# Side-chain changes in a minibinder against a CREG-like β-barrel protein

The target is a CREG-like beta-barrel domain-containing protein from Betaproteobacteria, and the sequence shown may be one domain of it.

Target sequence: MTPAHAQLLRDLLHTQQVAALGTLHQGQPYVSMVPFARRPGGTDFIIHVSQLAAHTKDMQTHPSVSLLVMALSTPEVMAQETARITVQGEALQLARDTSEYAAARAAYLARFPQSEPMFGFADFWLFAIVPEAIRFVGGFAQATTISPETFARLLVES

The site spans strands, helices and loops, with nonpolar side chains lying beside polar and charged ones. The binder is a helical protein of 64 residues.

Starting design: MEEIIELLKEFQDVLNAGKITEETQELFNEFDEIFEEVMFQNSGNEEEKFKRMLELFEKVKKLQ

Predicted structure:
Amino acid sequence: MTPAHAQLLRDLLHTQQVAALGTLHQGQPYVSMVPFARRPGGTDFIIHVSQLAAHTKDMQTHPSVSLLVMALSTPEVMAQETARITVQGEALQLARDTSEYAAARAAYLARFPQSEPMFGFADFWLFAIVPEAIRFVGGFAQATTISPETFARLLVES
Amino acid sequence: MEEIIELLKEFQDVLNAGKITEETQELFNEFDEIFEEVMFQNSGNEEEKFKRMLELFEKVKKLQ
Repeated sequence: MTPAHAQLLRDLLHTQQVAALGTLHQGQPYVSMVPFARRPGGTDFIIHVSQLAAHTKDMQTHPSVSLLVMALSTPEVMAQETARITVQGEALQLARDTSEYAAARAAYLARFPQSEPMFGFADFWLFAIVPEAIRFVGGFAQATTISPETFARLLVES
Repeated sequence: MEEIIELLKEFQDVLNAGKITEETQELFNEFDEIFEEVMFQNSGNEEEKFKRMLELFEKVKKLQ
């Protein structure tokens, strides 16, 4: 991966705040939209979700998930030319009385400070989505498979 | 912005206090989509979206 290509990946994750989340719903694929933050110094994607949402129940039942983060399409840019990252991973529900939860809360609120009151709700949960496989498309015909180890290095160097 | 977060809490409290049905779940699903748009996507029409959120909340209260 070139330095310019790696910078496109970092820019994508910095500028896009909402992801498509794929979960397994009673044996069927289900896709929803979630706001996300990233764990500083790590690779995890952090989401804060209602117990009433289907994707929350899905992740509690079967933790295998996918995320798609995509740059906005415009009339001038074809969808297949749009920068995007697909992450396959596992969703881990974070226990509230842990340092992992506190760090994830801080990361999420750094991106979405307006969300602070929702952390007082008994029926909202933090999940960390831990990447296991990453595919990055930086533009037309520029697809790259990235190991979790390489992903971690690319995110730290920015 | 604090108003829509409080409305979300009240909506969820009403659902959790009663039996969640297919109809009340669908009302929550629409409410939650609008909530996400207002809170995280800055997509415009916030006054109309808030009015719809209030309508959905009134509907769920009547079903419980």

All structures and outcomes are computed predictions, with nothing measured in the laboratory. Each trial changes the parent sequence, meaning the best binder so far.

## Trial 1: M1L and K9W

The binder's terminal M1 has no stable contact, while K9 in helix 1 rests on target F121. Together, M1L and K9W are a predicted setback. L1 reaches target Q114 and W9 keeps F121, so the contacts do not explain the decline. The parent stays.

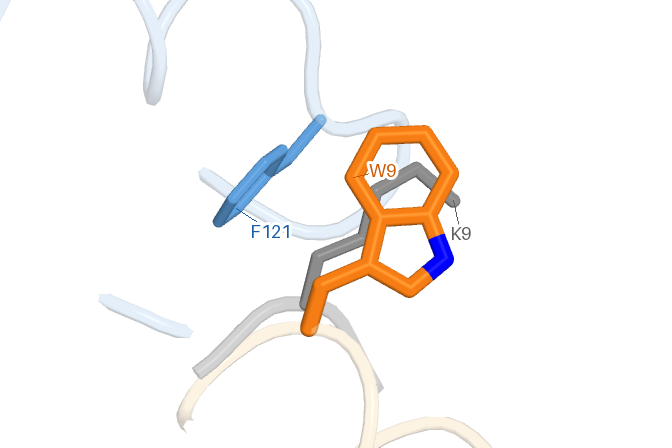
K9W beside target F121, with the old side chain gray, the new one orange and target residues blue. Dashes in these pictures mark polar contacts in a single prediction; a bond that most other predictions lack is treated as absent in the text.

## Trial 2: I5M and K9R

In helix 1, I5 covers target P117, M118 and F121, and K9 also meets F121. The predicted effect of I5M with K9R is weaker binding. R9 retains F121, but M5 loses it, so flexible methionine may fill this nonpolar patch less well than branched isoleucine. Neither change is kept.

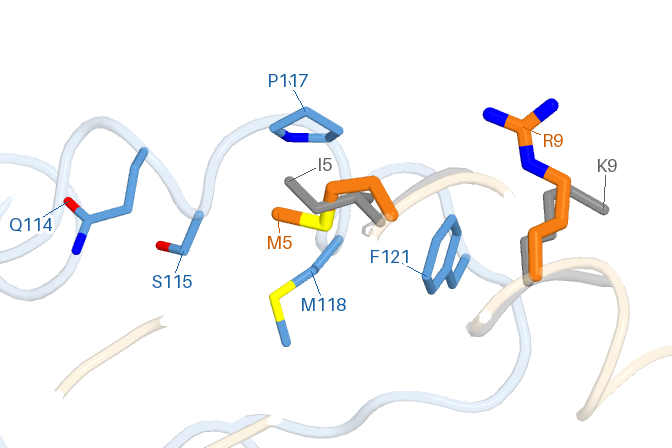
I5M and K9R with target Q114, S115, P117, M118 and F121.

## Trial 3: L8V and E36S

L8 in helix 1 lies against target F121 and F124, and E36 in helix 2 grazes target M33, V34 and P35. L8V with E36S severely compromises predicted affinity. V8 meets M118 and F124 but loses F121, and S36 only brushes P35. Valine may be too short to span the aromatic rings. Both changes are dropped.

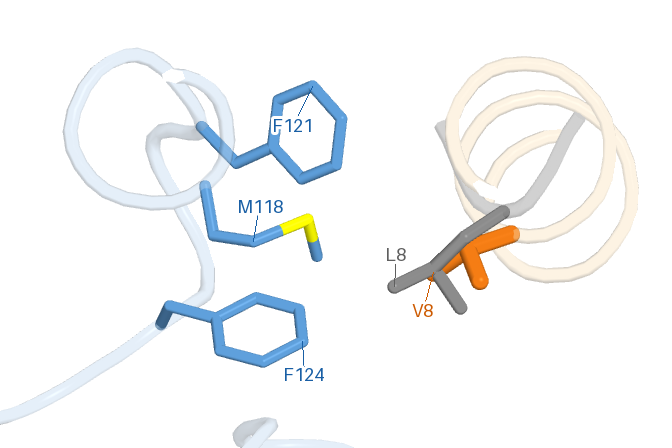
L8V with target M118, F121 and F124.

## Trial 4: M1N and Q12I

M1 has no steady partner, whereas Q12 in helix 1 hydrogen-bonds to target S50 and D123 and packs against L52. Modelled binding with M1N and Q12I improves. N1 skims target Q114, and I12 keeps L52 but gives up the hydrogen bonds, leaving the gain unexplained. Both changes enter the parent sequence.

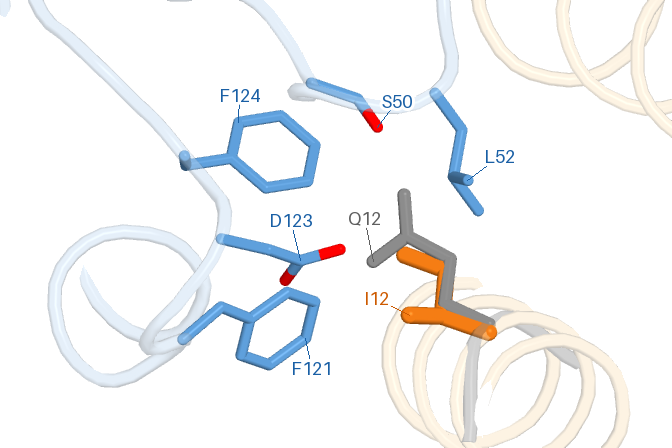
Q12I with target S50, L52, F121, D123 and F124.

## Trial 5: Q25W and Q41W

In helix 2, Q25 hydrogen-bonds to target K57 and the L52 backbone, and Q41 leans on target V18. Against the parent sequence, Q25W with Q41W is predicted to bind far more weakly. W25 keeps the backbone bond and meets A54 but loses K57, while W41 adds target M33. The lost polar contact or the added bulk could be responsible. The parent stands.

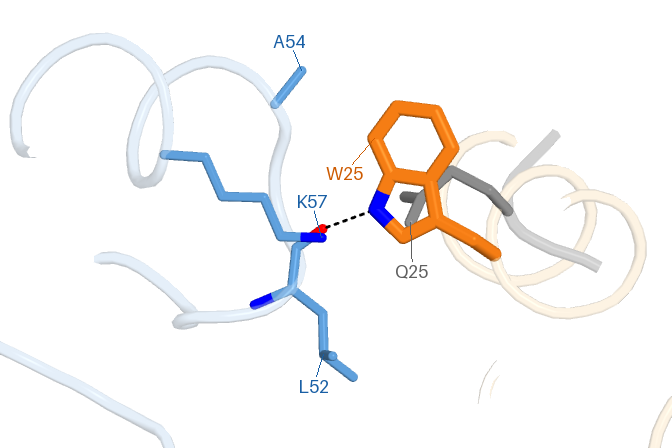
Q25W with target L52, A54 and K57.

## Trial 6: I12Q and E36V

I12 rests on target L52, and E36 lies at the fringe of target M33, V34 and P35. For I12Q with E36V, the model expects binding to rise. Q12 recovers its bonds to S50 and D123, V36 packs against V18 and P35, and binder F28 gains target S50 and A53. Valine plausibly suits this nonpolar surface better than glutamate, though restored glutamine may also contribute. Both changes carry forward alongside N1.

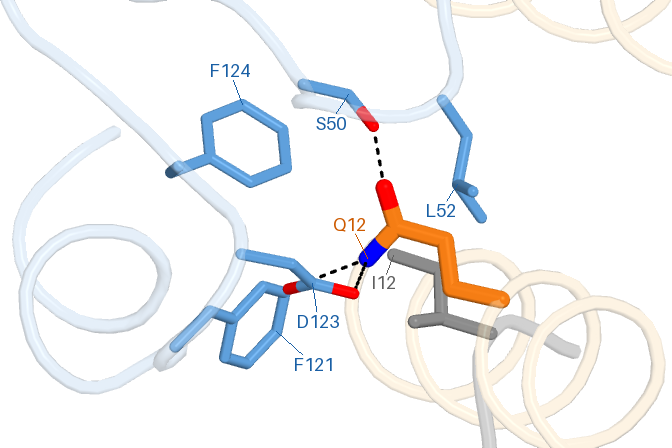
I12Q with target S50, L52, F121, D123 and F124.

## Trial 7: F35I and F40A

In helix 2, F35 touches target M118, and F40 covers target P35, F112 and Q114. The prediction for F35I with F40A is a large setback. I35 has no stable contact and A40 loses Q114, although binder L8 picks up M118. Removing both rings probably leaves too little buried surface. The pair is discarded.

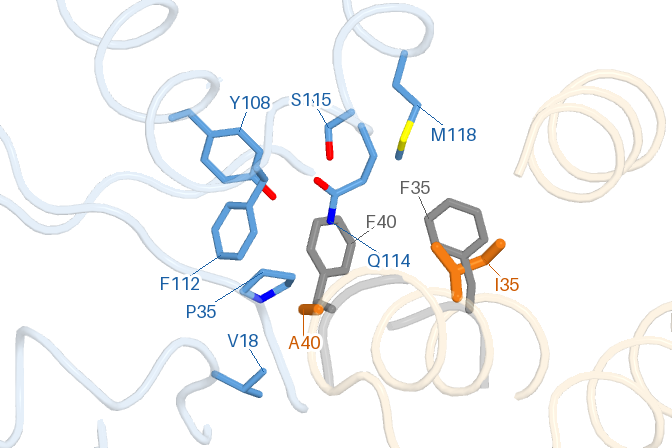
F40A and F35I with target V18, P35, Y108, F112, Q114, S115 and M118.

## Trial 8: Q12M and V36Y

Q12 bonds to target S50 and D123 beside L52, and V36 sits on target V18 and P35. Q12M with V36Y is expected to weaken binding. M12 packs against L52, D123 and F124 without hydrogen bonds, while Y36 keeps P35 and trades V18 for a bond to the target H48 backbone. Since the trial 4 variant improved without Q12, tyrosine's bulk is a plausible cause, though unproven. The parent is retained.

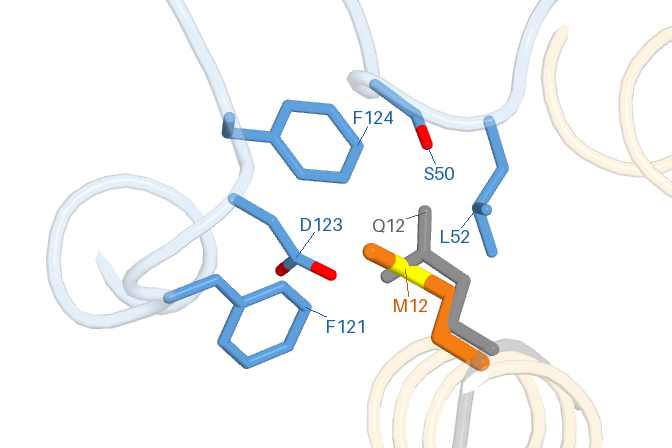
Q12M with target S50, L52, F121, D123 and F124.

## Trial 9: N42G

N42, in the loop after helix 2, has no lasting target contact. The N42G change leaves predicted affinity about the same. G42 likewise has no partner, which probably explains the tolerance, although binder L8 gains target M118. It is not adopted.

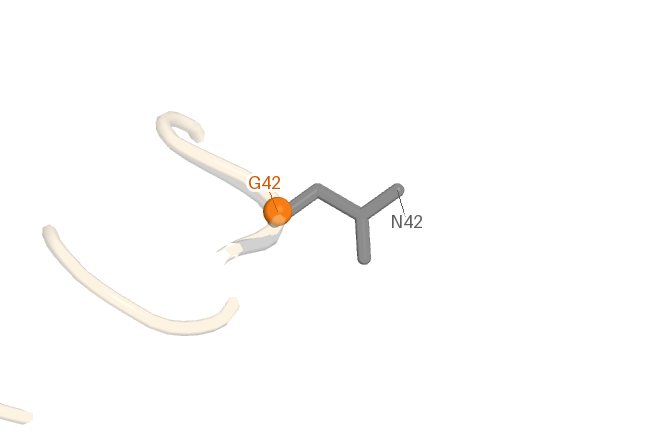
N42G, with no target residue close enough to draw.

## Trial 10: L8G and D32P

L8 contacts target F121 and F124, and D32 in helix 2 brushes target A53 and H55. Modelled binding with L8G and D32P worsens sharply. The variant cannot be placed on the target with confidence. Glycine removes a packing side chain, and both glycine and proline tend to destabilize helices, so either change could be the cause. Both are rejected.

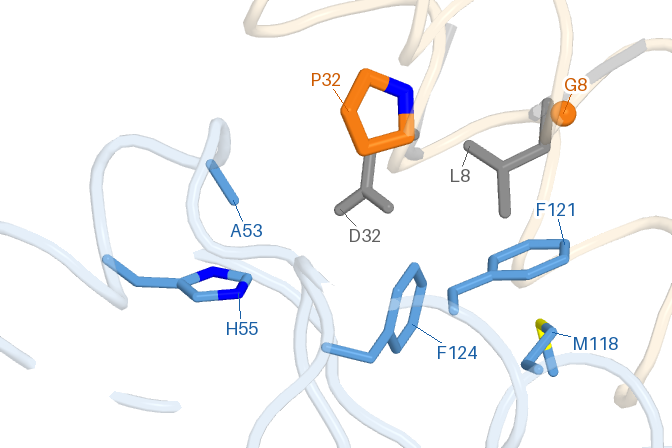
L8G and D32P, overlaid on the earlier design's pose, with target A53, H55, M118, F121 and F124.

## Trial 11: D32N and E33Y

D32 just reaches target A53 and H55, and its helix 2 neighbor E33 has no steady contact. Relative to the parent sequence, D32N with E33Y is computed to bind more weakly. N32 keeps the same light contacts and Y33 gains target M33. The contacts offer no explanation, though losing negative charge might matter. The parent remains.

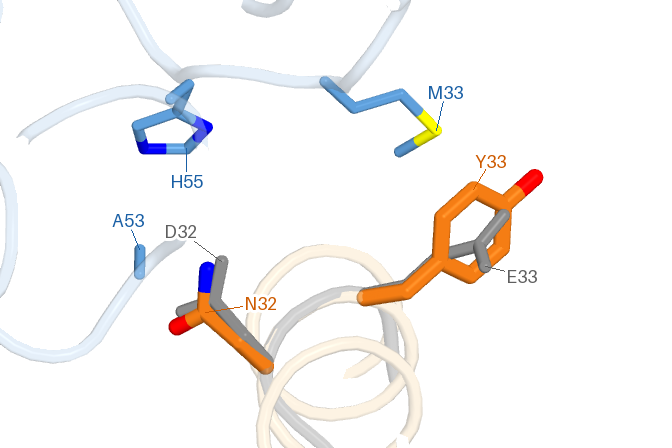
D32N and E33Y with target M33, A53 and H55.

## Trial 12: L8A and N16I

In helix 1, L8 meets target F121 and F124, while N16 touches target L52 and hydrogen-bonds to D123. For L8A with N16I, binding is expected to fall steeply. A8 loses stable contact, I16 keeps only L52, and binder F28 loses target S50. Every variant that shortens L8 fares much worse, suggesting that its reach matters, although each carries a second change. Neither change is retained.

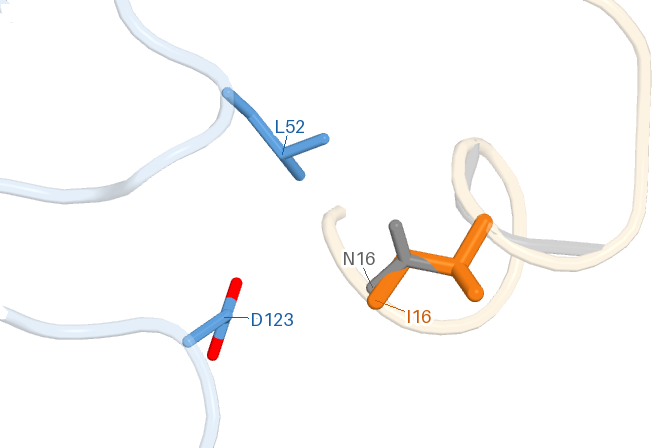
N16I with target L52 and D123.

## Trial 13: I20A and F35G

I20, in a binder loop, grazes target L52 and K57, and F35 rests on target M118. I20A with F35G is predicted to be roughly neutral. Neither new residue holds a contact, and binder M39 stops packing on target Q114, but L8 picks up M118. F35 thus seems dispensable, which points toward F40A as the costlier change in trial 7. The parent is unchanged.

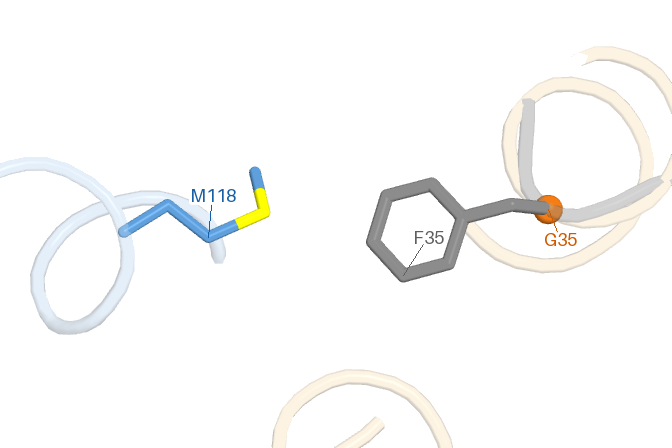
F35G with target M118.

## Trial 14: Q41A and E46P

Q41 packs against target V18, while E46 in helix 3 has no stable partner. With Q41A and E46P, predicted binding is neither stronger nor weaker. A41 only skims V18 and P46 remains unengaged, suggesting that neither original side chain contributes much. The changes are set aside.

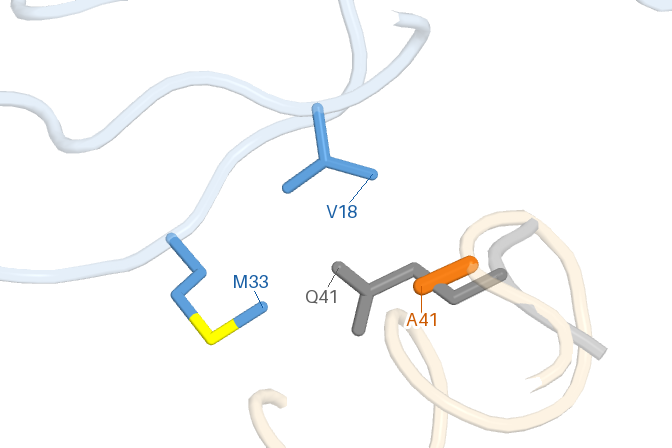
Q41A with target V18 and M33.

## Trial 15: F28I and F40M

In helix 2, F28 covers target S50, L52 and A53, and F40 covers target P35, F112 and Q114. F28I with F40M greatly reduces predicted affinity. I28 retains only L52, and M40 loses Q114. Binder Q12 also loses its hydrogen bonds, and V36 leaves target V18. New contacts from binder F11, F35 and M39 to target L52, F124 and M118, respectively, do not compensate. The rings may help seat the whole interface, and the parent keeps both.

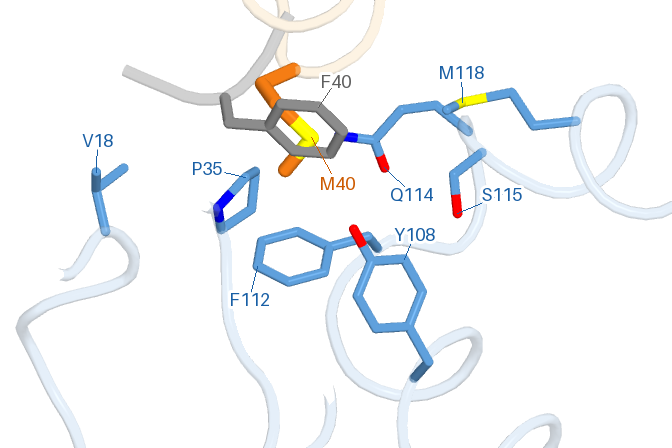
F40M with target V18, P35, Y108, F112, Q114, S115 and M118.

## Trial 16: F35A and Q41W

F35 contacts target M118, and Q41 contacts target V18. Computed binding with F35A and Q41W worsens. A35 loses its contact, W41 adds target M33, and binder M39 no longer packs on target Q114. Because glycine is tolerated at position 35 and W41 also appears in the predicted setback of trial 5, tryptophan is the likelier cause. Both changes are dropped.

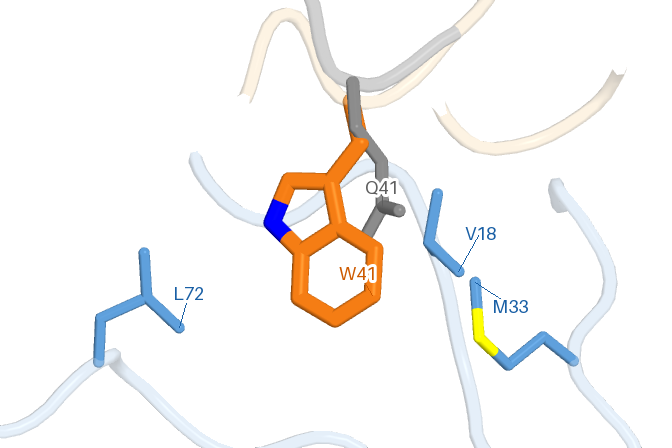
Q41W with target V18, M33 and L72.

## Trial 17: N29D

N29 in helix 2 lightly touches target Y30, A53 and A54. Compared with the parent sequence, N29D is predicted to bind more strongly. D29 hydrogen-bonds to the A54 backbone, probably because its carboxylate is a good acceptor for a backbone NH. The gain belongs to this single change, which is kept.

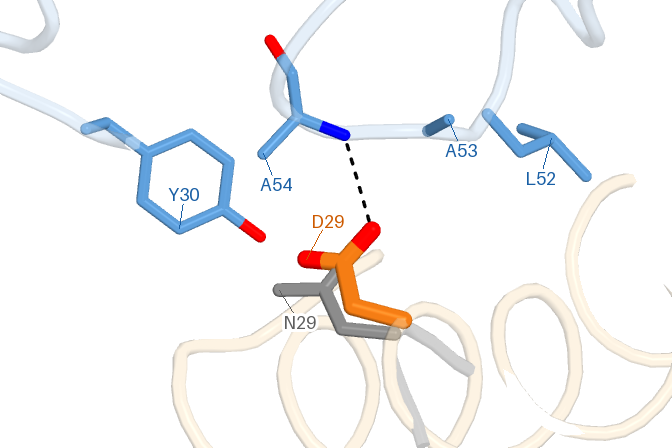
N29D with target Y30, L52, A53 and A54.

## Final design

The best design comes from trial 17 and differs from the start by M1N, N29D and E36V. Its interface is confidently modelled, and its predicted binding is far stronger than that of the starting design.

Final sequence: NEEIIELLKEFQDVLNAGKITEETQELFDEFDEIFVEVMFQNSGNEEEKFKRMLELFEKVKKLQ

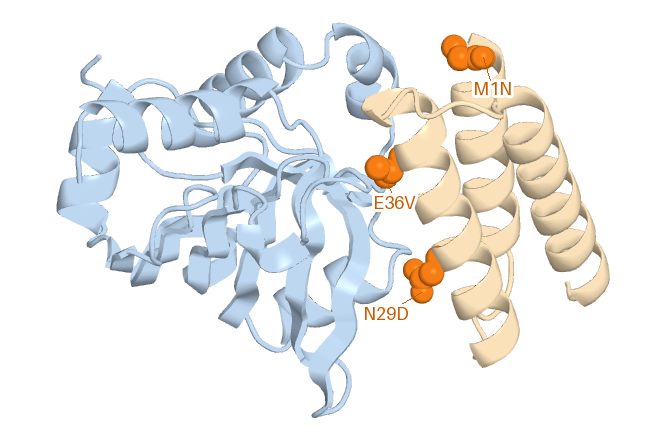
The final complex, with the target pale blue, the binder pale orange and side chains that differ from the start as orange spheres.

## What the target wants from a binder

The predictions favor nonpolar packing along both contacting helices. In helix 1, binder I5 and L8 cover target P117, M118, F121 and F124, with K9 beside F121. In helix 2, aromatic F28 suits target S50, L52 and A53, aromatic F40 suits P35, F112 and Q114, and compact V36 fits against V18 and P35. These preferences are inferred from paired changes.

Among polar groups, the clearest predicted preference is for aspartate at binder position 29, facing the target A54 backbone. Binder Q25 bonds to target K57 and the L52 backbone, N16 to D123, and Q12 to S50 and D123, although Q12 appears replaceable. Binder positions 20, 35, 41, 42 and 46 seem to tolerate smaller residues.

The predictions disfavor shrinking L8, replacing F28 or F40 with smaller side chains, and placing proline within helix 2. Variants with new aromatic rings at binder positions 9, 25, 33, 36 or 41 all fare worse, even where those rings make new contacts.